# Fitting a Helical Minibinder to a Charged, Aromatic Site on MsrB

The target is the bacterial peptide methionine sulfoxide reductase MsrB, an enzyme that repairs oxidised methionine. Its site mixes several chemistries at close quarters: arginines (Arg33, Arg42, Arg103, Arg129), histidines (His99, His117), aromatic rings (Trp79, Phe119) and an acid (Asp121). A binder must cover the greasy patches without stranding the polar groups beside them. Which side chains manage both?

Every structure and outcome below was computed, not measured in a laboratory, so whether any of these designs really binds is unknown.

Target sequence: MQPSDSTTSATTPASTVPADADWRSKLTPEQYRVAREGGTERAFTGAYWNNKATGMYHCVCCGSPLFSSASKFDSGTGWPSFWQGVSDGAITTHTDRTHGMERTEIRCATCDAHLGHVFNDGPNPTGLRYCVNSASLQFAEG

The starting design is a 78-residue helical minibinder that meets the target mostly through its second helix, with a few contacts from the first.

Starting design: SEEDEAHLREGERLMRDKKAIEAQAAAILEKAAALSEENSQEVSNEIADLQYYFLSTLAQFRNFLRSLIESLRERARQ

A model of the two together, with the target as the first chain:
């Protein structure tokens, strides 16, 4: 028995929406665990906690721009930290009440990738500290 | 003052977060006492979460102290 339209799905990629299985094949296991499953990378092990280069940090999943190096600062925490996102709509926030604490989770607005958390103890001008996993980011110098 | 009350509330919140972190650390240490090759990745992931909680809370506490010290400096200048 032969499928009557075995070539149909292969010729219509624009109608195929990526699923979690697609992300798993595109991301390393650590990137997937952090960006899709909400995990946390080990402090001081990520690619960008001490990156001083000028450029743009994009979502590792969908490539959307999220943070500019112009907003990056040293927080002393072992994760890359920013005092604002690249634009007002780039990042969404969600209440996180786990472990008897209340924190504000941040996610990519385009693909819902977990980024980390935002805190009110950051520097001027915003007073915010976006504490982000390097595993959720991909840096483009320039 | 309102500033003094805000500092007290923040300090109390940080102390509650410290207790939660201590409880999480104790749970990880208990699990690690039975550490095996099979559960080492799960323990590693829990350590990463604990580091995030702990270092984030330390950053908040550091900035709380900075705010309090600056408030005292402002009073001394007046």
């Amino acid at each position: 028995m032969q499928p009557s339209d075995s070539t149909t799905s292969a010729t219509t990629p624009a109608s195929t929406v990526p699923a979690d299985a697609d992300w798993r094949s595109k991301l390393t296991p650590e990137q997937y665990r952090v960006a899709r499953e909400g995990g946390t990378e080990r402090a001081f092990t990520g690619a960008y906690w001490n990156n001083k280069a000028t450029g743009m940090y994009h979502c590792v999943c969908c490539g959307s721009p999220l943070f500019s190096s112009a907003s990056k600062f040293d927080s002393g925490t072992g994760w890359p930290s920013f005092w604002q996102g690249v634009s007002d709509g780039a990042i969404t926030t969600h209440t996180d009440r786990t472990h008897g604490m209340e924190r504000t989770e941040i996610r990519c607005a385009t693909c819902d990738a977990h980024l980390g958390h935002v805190f009110n103890d950051g520097p001027n001008p915003t007073g915010l500290r976006y504490c982000v996993n390097s595993a959720s980011l991909q840096f483009a110098e320039g | 003052s309102e500033e003094d009350e805000a500092h007290l509330r923040e300090g109390e919140r940080l102390m509650r977060d410290k207790k939660a972190i201590e409880a999480q650390a104790a749970a990880i240490l208990e699990k690690a006492a039975a550490l095996s090759e099979e559960n080492s990745q799960e323990v590693s992931n829990e350590i990463a979460d604990l580091q995030y909680y702990f270092l984030s809370t330390l950053a908040q506490f550091r900035n709380f102290l900075r705010s309090l010290i600056e408030s005292l400096r402002e009073r001394a200048r007046q």

## Gln51Asn + Tyr52Arg

Both positions sit on the binder's second helix. Gln51 packed against the target's Arg42, Ala43 and Trp79 and hydrogen-bonded to the backbone of Ala43. Tyr52 lay against Thr40, Trp79, His117 and Cys131, and its side chain hydrogen-bonded to His117 and to the backbone of His117 and Cys131.

The pair was predicted to diminish binding greatly, so the starting design remained the running best. The model gave no reliable placement for the new side chains. A likely reason is that arginine replaced an aromatic ring with a positive charge, though the two substitutions were not separated.

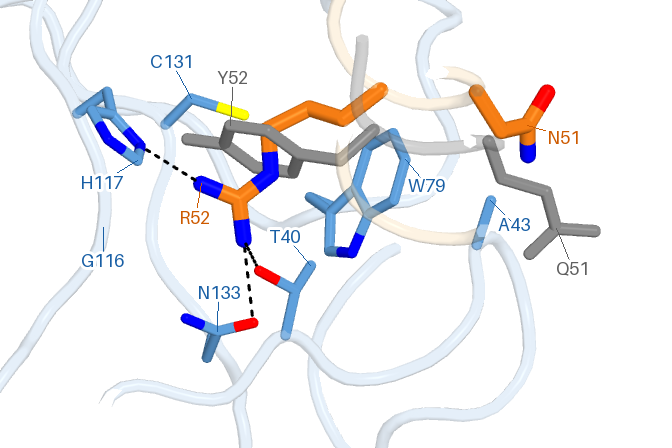
Gln51Asn and Tyr52Arg, with the old side chains in gray, the new ones in orange and target residues including Thr40, Trp79, His117 and Cys131 in blue. Dashes in these pictures mark polar contacts in a single prediction; the text counts only contacts that most of the models share.

## Ala48Gln + Tyr52Met

Ala48, one helical turn before Tyr52, packed on the target's Arg42. Here it became glutamine, while Tyr52, with the contacts just described, became methionine.

This design too was predicted to diminish binding greatly, and it was set aside. Its interface could not be modelled with confidence. Methionine is greasy but has neither an aromatic ring nor a hydroxyl, which may be why it could not stand in for tyrosine; the glutamine may also have contributed.

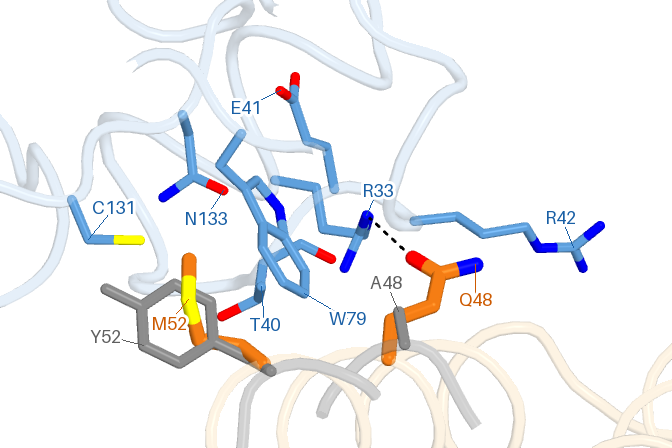
Ala48Gln and Tyr52Met near target residues Arg42, Trp79 and Cys131.

## Ala48Tyr

This substitution tested position 48 alone, exchanging the small alanine on Arg42 for a large aromatic residue.

Predicted binding was essentially unchanged, and the running best stayed in place. Tyr48 still packed on Arg42, but binder residue Ser44 lost its hydrogen bond to Arg42 and Gln51 its packing on Trp79. The added bulk may have cost the neighbors about as much as it brought.

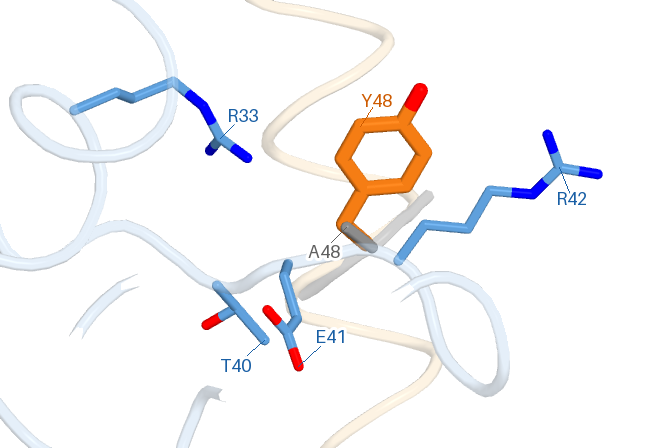
Ala48Tyr beside target residues Arg33, Thr40, Glu41 and Arg42.

## Gln51Tyr + Tyr52Ile

Position 51, which held Ala43 by its backbone and packed on Trp79, received a tyrosine, while the tyrosine next door at 52 became isoleucine.

The design was predicted to diminish binding by a large margin and was not carried forward. No trustworthy contacts could be read from it. A ring at 51 apparently did not make up for the one lost at 52, although either substitution could have done harm.

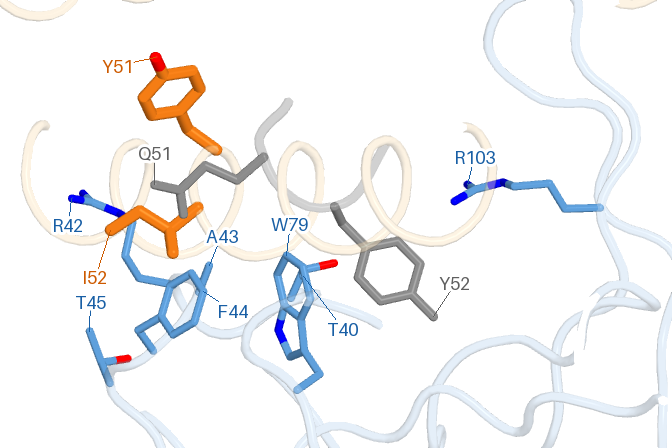
Gln51Tyr and Tyr52Ile, the variant laid onto the earlier design's pose, with target residues including Ala43, Phe44 and Trp79.

## Ser44Gln + Leu55Val

Ser44 hydrogen-bonded to the target's Arg42. Leu55, farther along the same helix, packed on Thr77 and Trp79.

Together these substitutions were predicted to diminish binding, plainly but less severely than the Tyr52 combinations. The starting design was kept. The new contacts were not resolved with confidence; valine is smaller than leucine and may have covered Trp79 less well, but the share of each substitution is unknown.

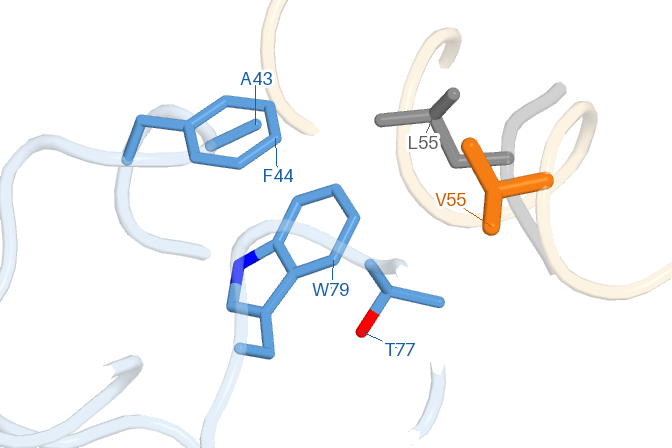
Leu55Val near target residues Ala43, Phe44, Thr77 and Trp79.

## Tyr52Pro + Arg62Lys

Tyr52 was replaced again, this time by proline. Arg62, whose side chain hydrogen-bonded to the backbone of the target's Ser75, became lysine.

Predicted binding was greatly diminished, and the running best did not change. The model could not settle on an interface. Proline disfavors the middle of a helix and also removes tyrosine's ring and hydroxyl, so it is the likelier culprit, though lysine was not tested alone.

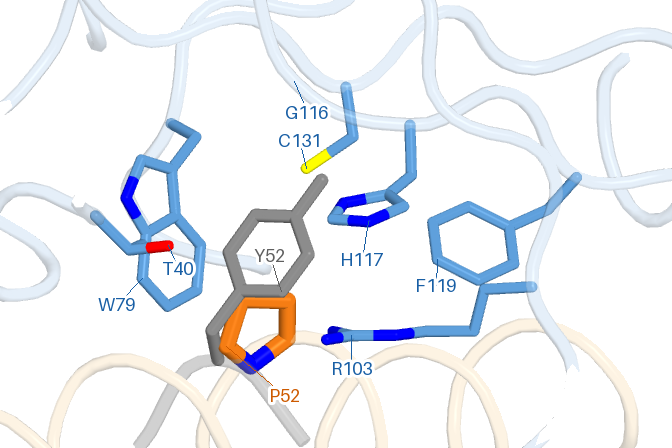
Tyr52Pro near target residues Trp79, His117, Phe119 and Cys131.

## Ser56Asn

Ser56 packed on the target's Phe119, while its backbone hydrogen-bonded to Arg129. Asparagine is somewhat larger and carries a polar amide.

The substitution was predicted to boost binding, and this design became the running best. Asn56 packed on both Phe119 and Cys131, and its side chain now hydrogen-bonded to Arg129. Binder Asn63 gained a hydrogen bond to Asp121, while Leu55 lost its contact with Thr77 and Gln60 its packing on Asp121. The longer polar side chain probably helped by reaching Arg129 itself.

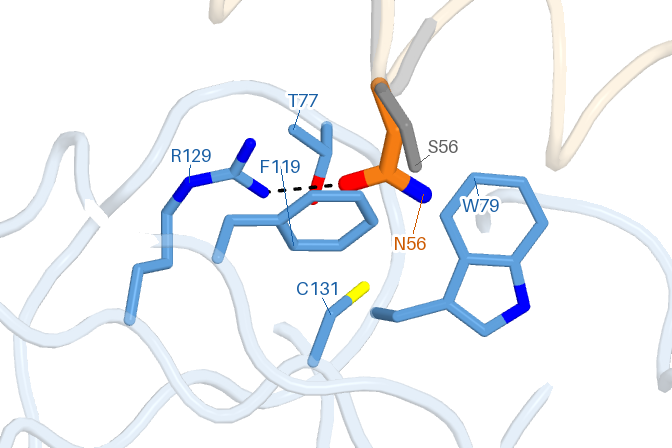
Ser56Asn with target residues Thr77, Trp79, Phe119, Arg129 and Cys131.

## Ile47Asn + Asp49Ser

Ile47 made only marginal contact with the target's Arg42, whereas Asp49 hydrogen-bonded to Thr40. The first became a polar amide and the second lost its charge.

Against the Ser56Asn design, the pair was predicted to diminish binding greatly, so it was dropped. No dependable pose emerged. Since Ile47 touched the target so little, lost contacts alone do not readily explain the size of the drop.

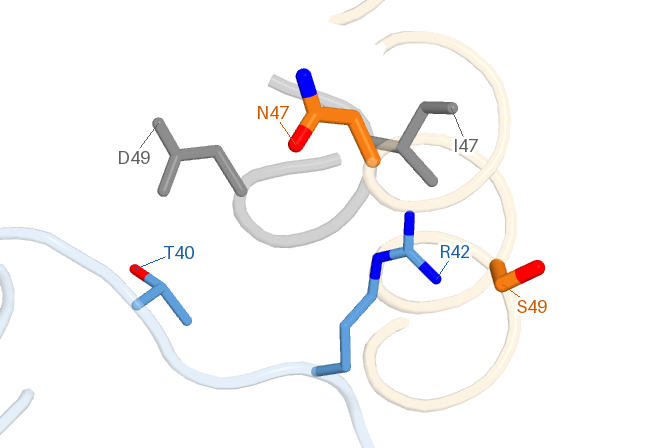
Ile47Asn and Asp49Ser, the variant laid onto the earlier design's pose, beside target residues Thr40 and Arg42.

## Tyr52Val

Here Tyr52 was changed with nothing else, giving a clean test of the residue that touched Thr40, Trp79, His117 and Cys131.

Valine alone was predicted to diminish binding by a large margin, and the Ser56Asn design stayed the running best. Its contacts could not be assigned reliably. Valine is small and cannot hydrogen-bond through its side chain, so it could replace neither the ring nor the hydroxyl.

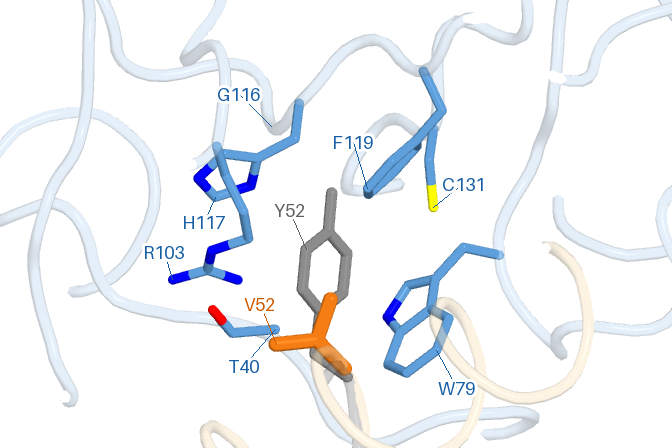
Tyr52Val near target residues Thr40, Trp79, His117 and Cys131.

## Ala34Asp + Asn45Asp

Ala34 lies in a binder loop and had no lasting contact with the target. Asn45, at the start of the interface on helix 2, packed on the target's Arg33.

The pair was predicted to boost binding and became the running best. Asp45 kept its packing on Arg33 and added a salt bridge to it; Asp34 still touched nothing consistently. Asn63 lost its hydrogen bonds to Asp121. Opposite charges at 45 and Arg33 offer a plausible reason, but Asp34 was not tested separately.

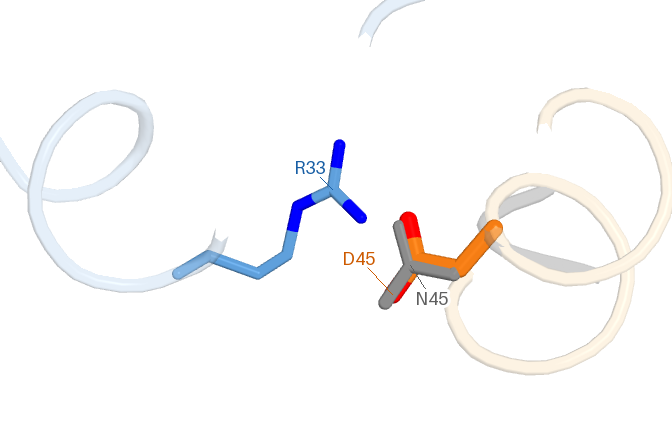
Asn45Asp facing target residue Arg33.

## Gln24Lys + Ala48Val

Gln24, on the binder's first helix, packed on the target's His99, and Ala48 still packed on Arg42.

Predicted binding was greatly diminished, and the running best was retained. Lys24 only grazed His99, and Val48 had just slight contact with Thr40 and Arg42. Asp45 no longer packed on Arg33, and Tyr52 lost both its packing on Cys131 and its hydrogen bond to that residue's backbone. Asn63 and Gln60 regained contacts with Asp121. The weakened hold of Tyr52 may explain much of the loss, but not which substitution caused it.

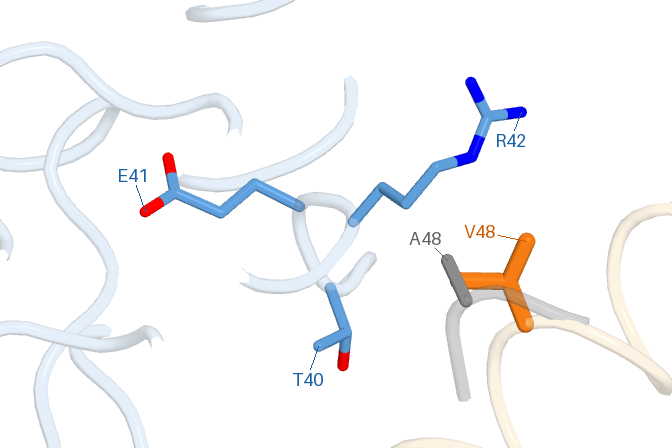
Ala48Val beside target residues Thr40, Glu41 and Arg42.

## Asp17Phe

Asp17, on helix 1, packed on the target's Met101. Phenylalanine swapped its charge for a greasy ring.

There was no real change in predicted binding, and the running best stood. Phe17 found no stable contact, and Ala20 and Tyr53 lost their packing on Gly100 and Met101. Elsewhere, Gln51 packed on Ala43 and Asn63 hydrogen-bonded to Asp121. These gains and losses may simply have balanced.

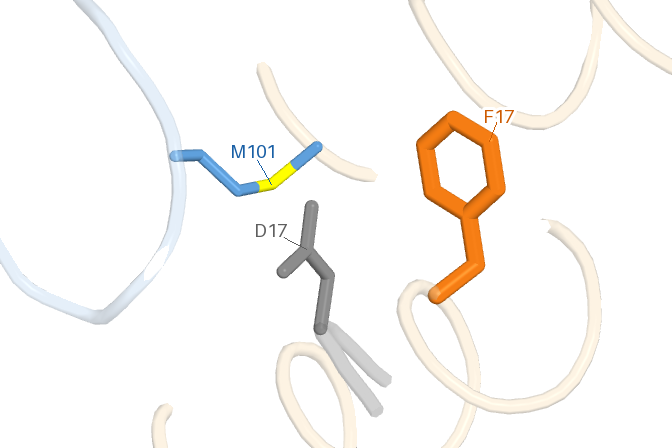
Asp17Phe near target residue Met101, with the old binder laid onto the new pose.

## Tyr53Glu + Asn56Phe

Tyr53 packed on the target's His99, Met101 and Arg103 and hydrogen-bonded to Arg103. Asn56 packed on Phe119 and hydrogen-bonded to Arg129.

Replacing both was predicted to diminish binding greatly, and the design was discarded. The new arrangement was too uncertain to interpret. Glutamate lacks the ring that covered Met101, and phenylalanine cannot repeat the hydrogen bond to Arg129; either loss could matter.

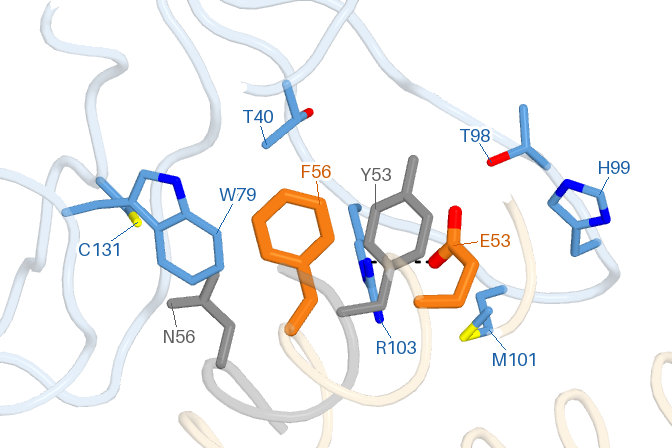
Tyr53Glu and Asn56Phe near target residues His99, Met101, Arg103 and Cys131.

## Asp49Glu + Gln60Glu

Asp49 hydrogen-bonded to the target's Thr40. Gln60 packed on Phe119, with its backbone hydrogen-bonded to Asp121.

This pair was predicted to boost binding and became the running best. Glu49 hydrogen-bonded to His99 instead of Thr40. Glu60 kept its earlier contacts and formed a salt bridge with Arg103, which also gained a salt bridge from Asp17 and a hydrogen bond from Thr57, although binder Arg13 now sat near it with like charge. Added negative charge around Arg103 is a reasonable explanation, with the share of each substitution still open.

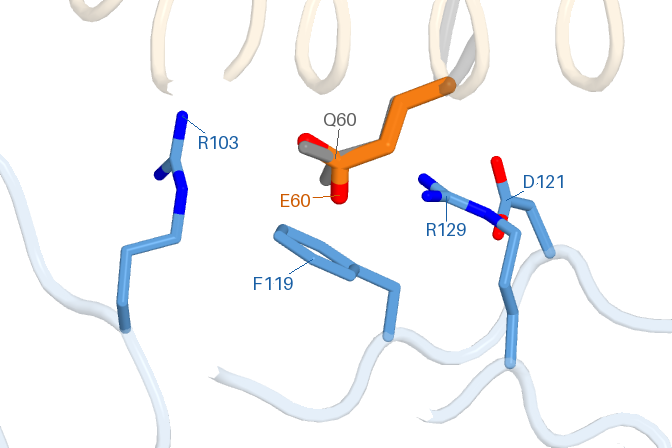
Gln60Glu near target residues Arg103, Phe119, Asp121 and Arg129.

## Ala26Lys + Leu50Arg

Neither Ala26 on helix 1 nor Leu50 on helix 2 had a steady contact with the target. Both became positively charged.

The design was predicted to diminish binding, by a clear but not extreme margin, and was not adopted. Arg50 actually gained packing and a hydrogen bond at His99, while Tyr53 gained a hydrogen bond to Thr98 and Asn63 bonded to Asp121. The contacts therefore do not explain the decline.

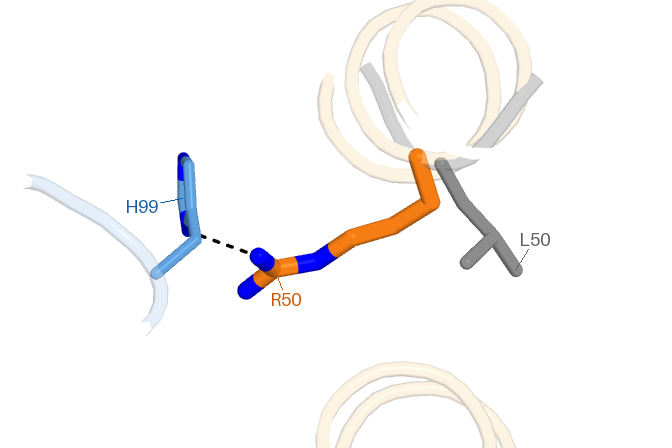
Leu50Arg beside target residue His99.

## Glu12Gln + Glu49Asp

Glu12, on helix 1, had no lasting target contact. Glu49, which hydrogen-bonded to His99, went back to aspartate.

The predicted strength held steady, and the running best was unchanged. Asp49 returned to Thr40, and Gln12 remained without a partner. One hydrogen bond seems to have been exchanged for another.

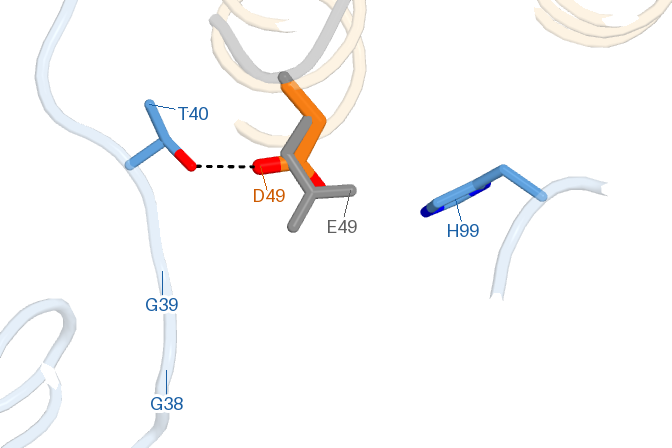
Glu49Asp near target residues Gly38, Gly39, Thr40 and His99.

## Asn56Trp

Asn56 packed on the target's Phe119 and Cys131 and hydrogen-bonded to Arg129. Tryptophan offered a much larger aromatic surface.

This single substitution was predicted to diminish binding greatly, so Asn56 was kept. No firm placement could be obtained for Trp56. It was probably too bulky here, and it lacks the amide that served Arg129.

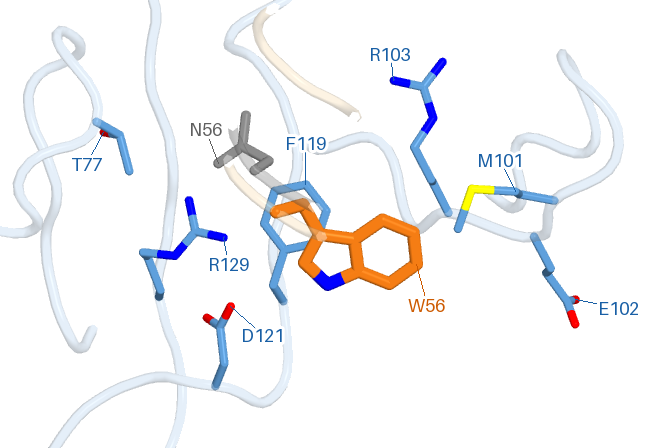
Asn56Trp near target residues Met101, Arg103, Phe119 and Arg129.

## Glu49Asp

The return to aspartate at 49 was also made alone, again giving up the hydrogen bond from Glu49 to His99.

Predicted binding was about level, and the running best kept Glu49. Asp49 hydrogen-bonded to Thr40, while Ser44 lost its bond to Arg42. Either acid appears to find a partner here.

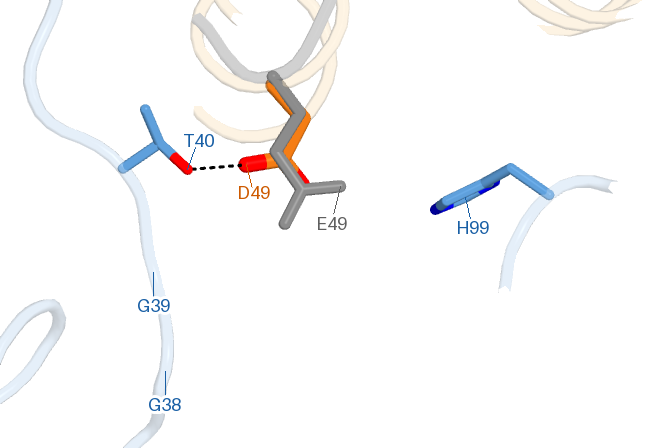
Glu49Asp near target residues Gly38, Gly39, Thr40 and His99.

## The best design

The overall best was the design carrying Ala34Asp, Asn45Asp, Asp49Glu, Ser56Asn and Gln60Glu. Its predicted improvement over the starting design was large, and its interface was modelled with confidence.

Best design: SEEDEAHLREGERLMRDKKAIEAQAAAILEKAADLSEENSQEVSDEIAELQYYFLNTLAEFRNFLRSLIESLRERARQ

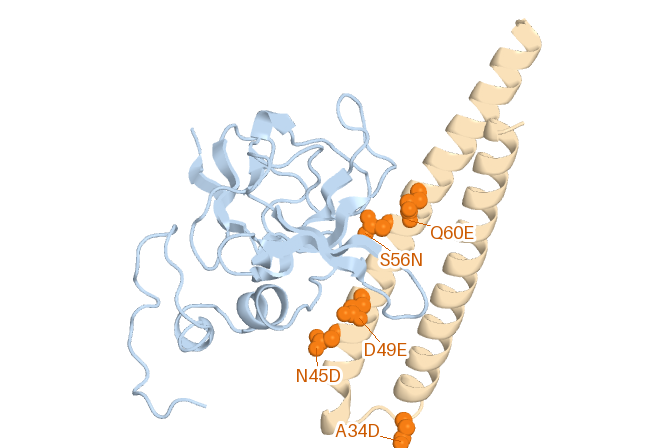
The whole final complex, with the target in pale blue, the binder in pale orange and the side chains that differ from the start as orange spheres.

## What this target wants from a binder

The predictions favor a second helix with tyrosine at 52 as its anchor. Its ring covers Trp79 and its side chain hydrogen-bonds around His117 and Cys131. Valine alone was predicted to be very costly, and every paired design that replaced this tyrosine fared equally badly.

Position 56 favors a mid-sized polar residue. Asparagine reaches Arg129 while packing on Phe119; tryptophan alone was strongly disfavored, and phenylalanine failed alongside Tyr53Glu.

Acids suit the arginines. Asp45 pairs with Arg33 and Glu60 with Arg103, though both arrived with companions. Because reverting Glu49 to aspartate changed little, the gain from its pair more likely came from Glu60. At 49 itself, either acid serves.

Some advice is less certain. Keeping Gln51, Tyr53 and Leu55 is prudent, since they contact Trp79, Ala43 or the Met101 region, but their replacements were never tested alone. Position 48 tolerated tyrosine, yet glutamine and valine appeared only in failing pairs. Added positive charge at 24, 26, 50 or 52 never accompanied a gain, which fits a site rich in arginine. Finally, extra contacts are not proof of improvement: Arg50 gained them in a design predicted to be weaker.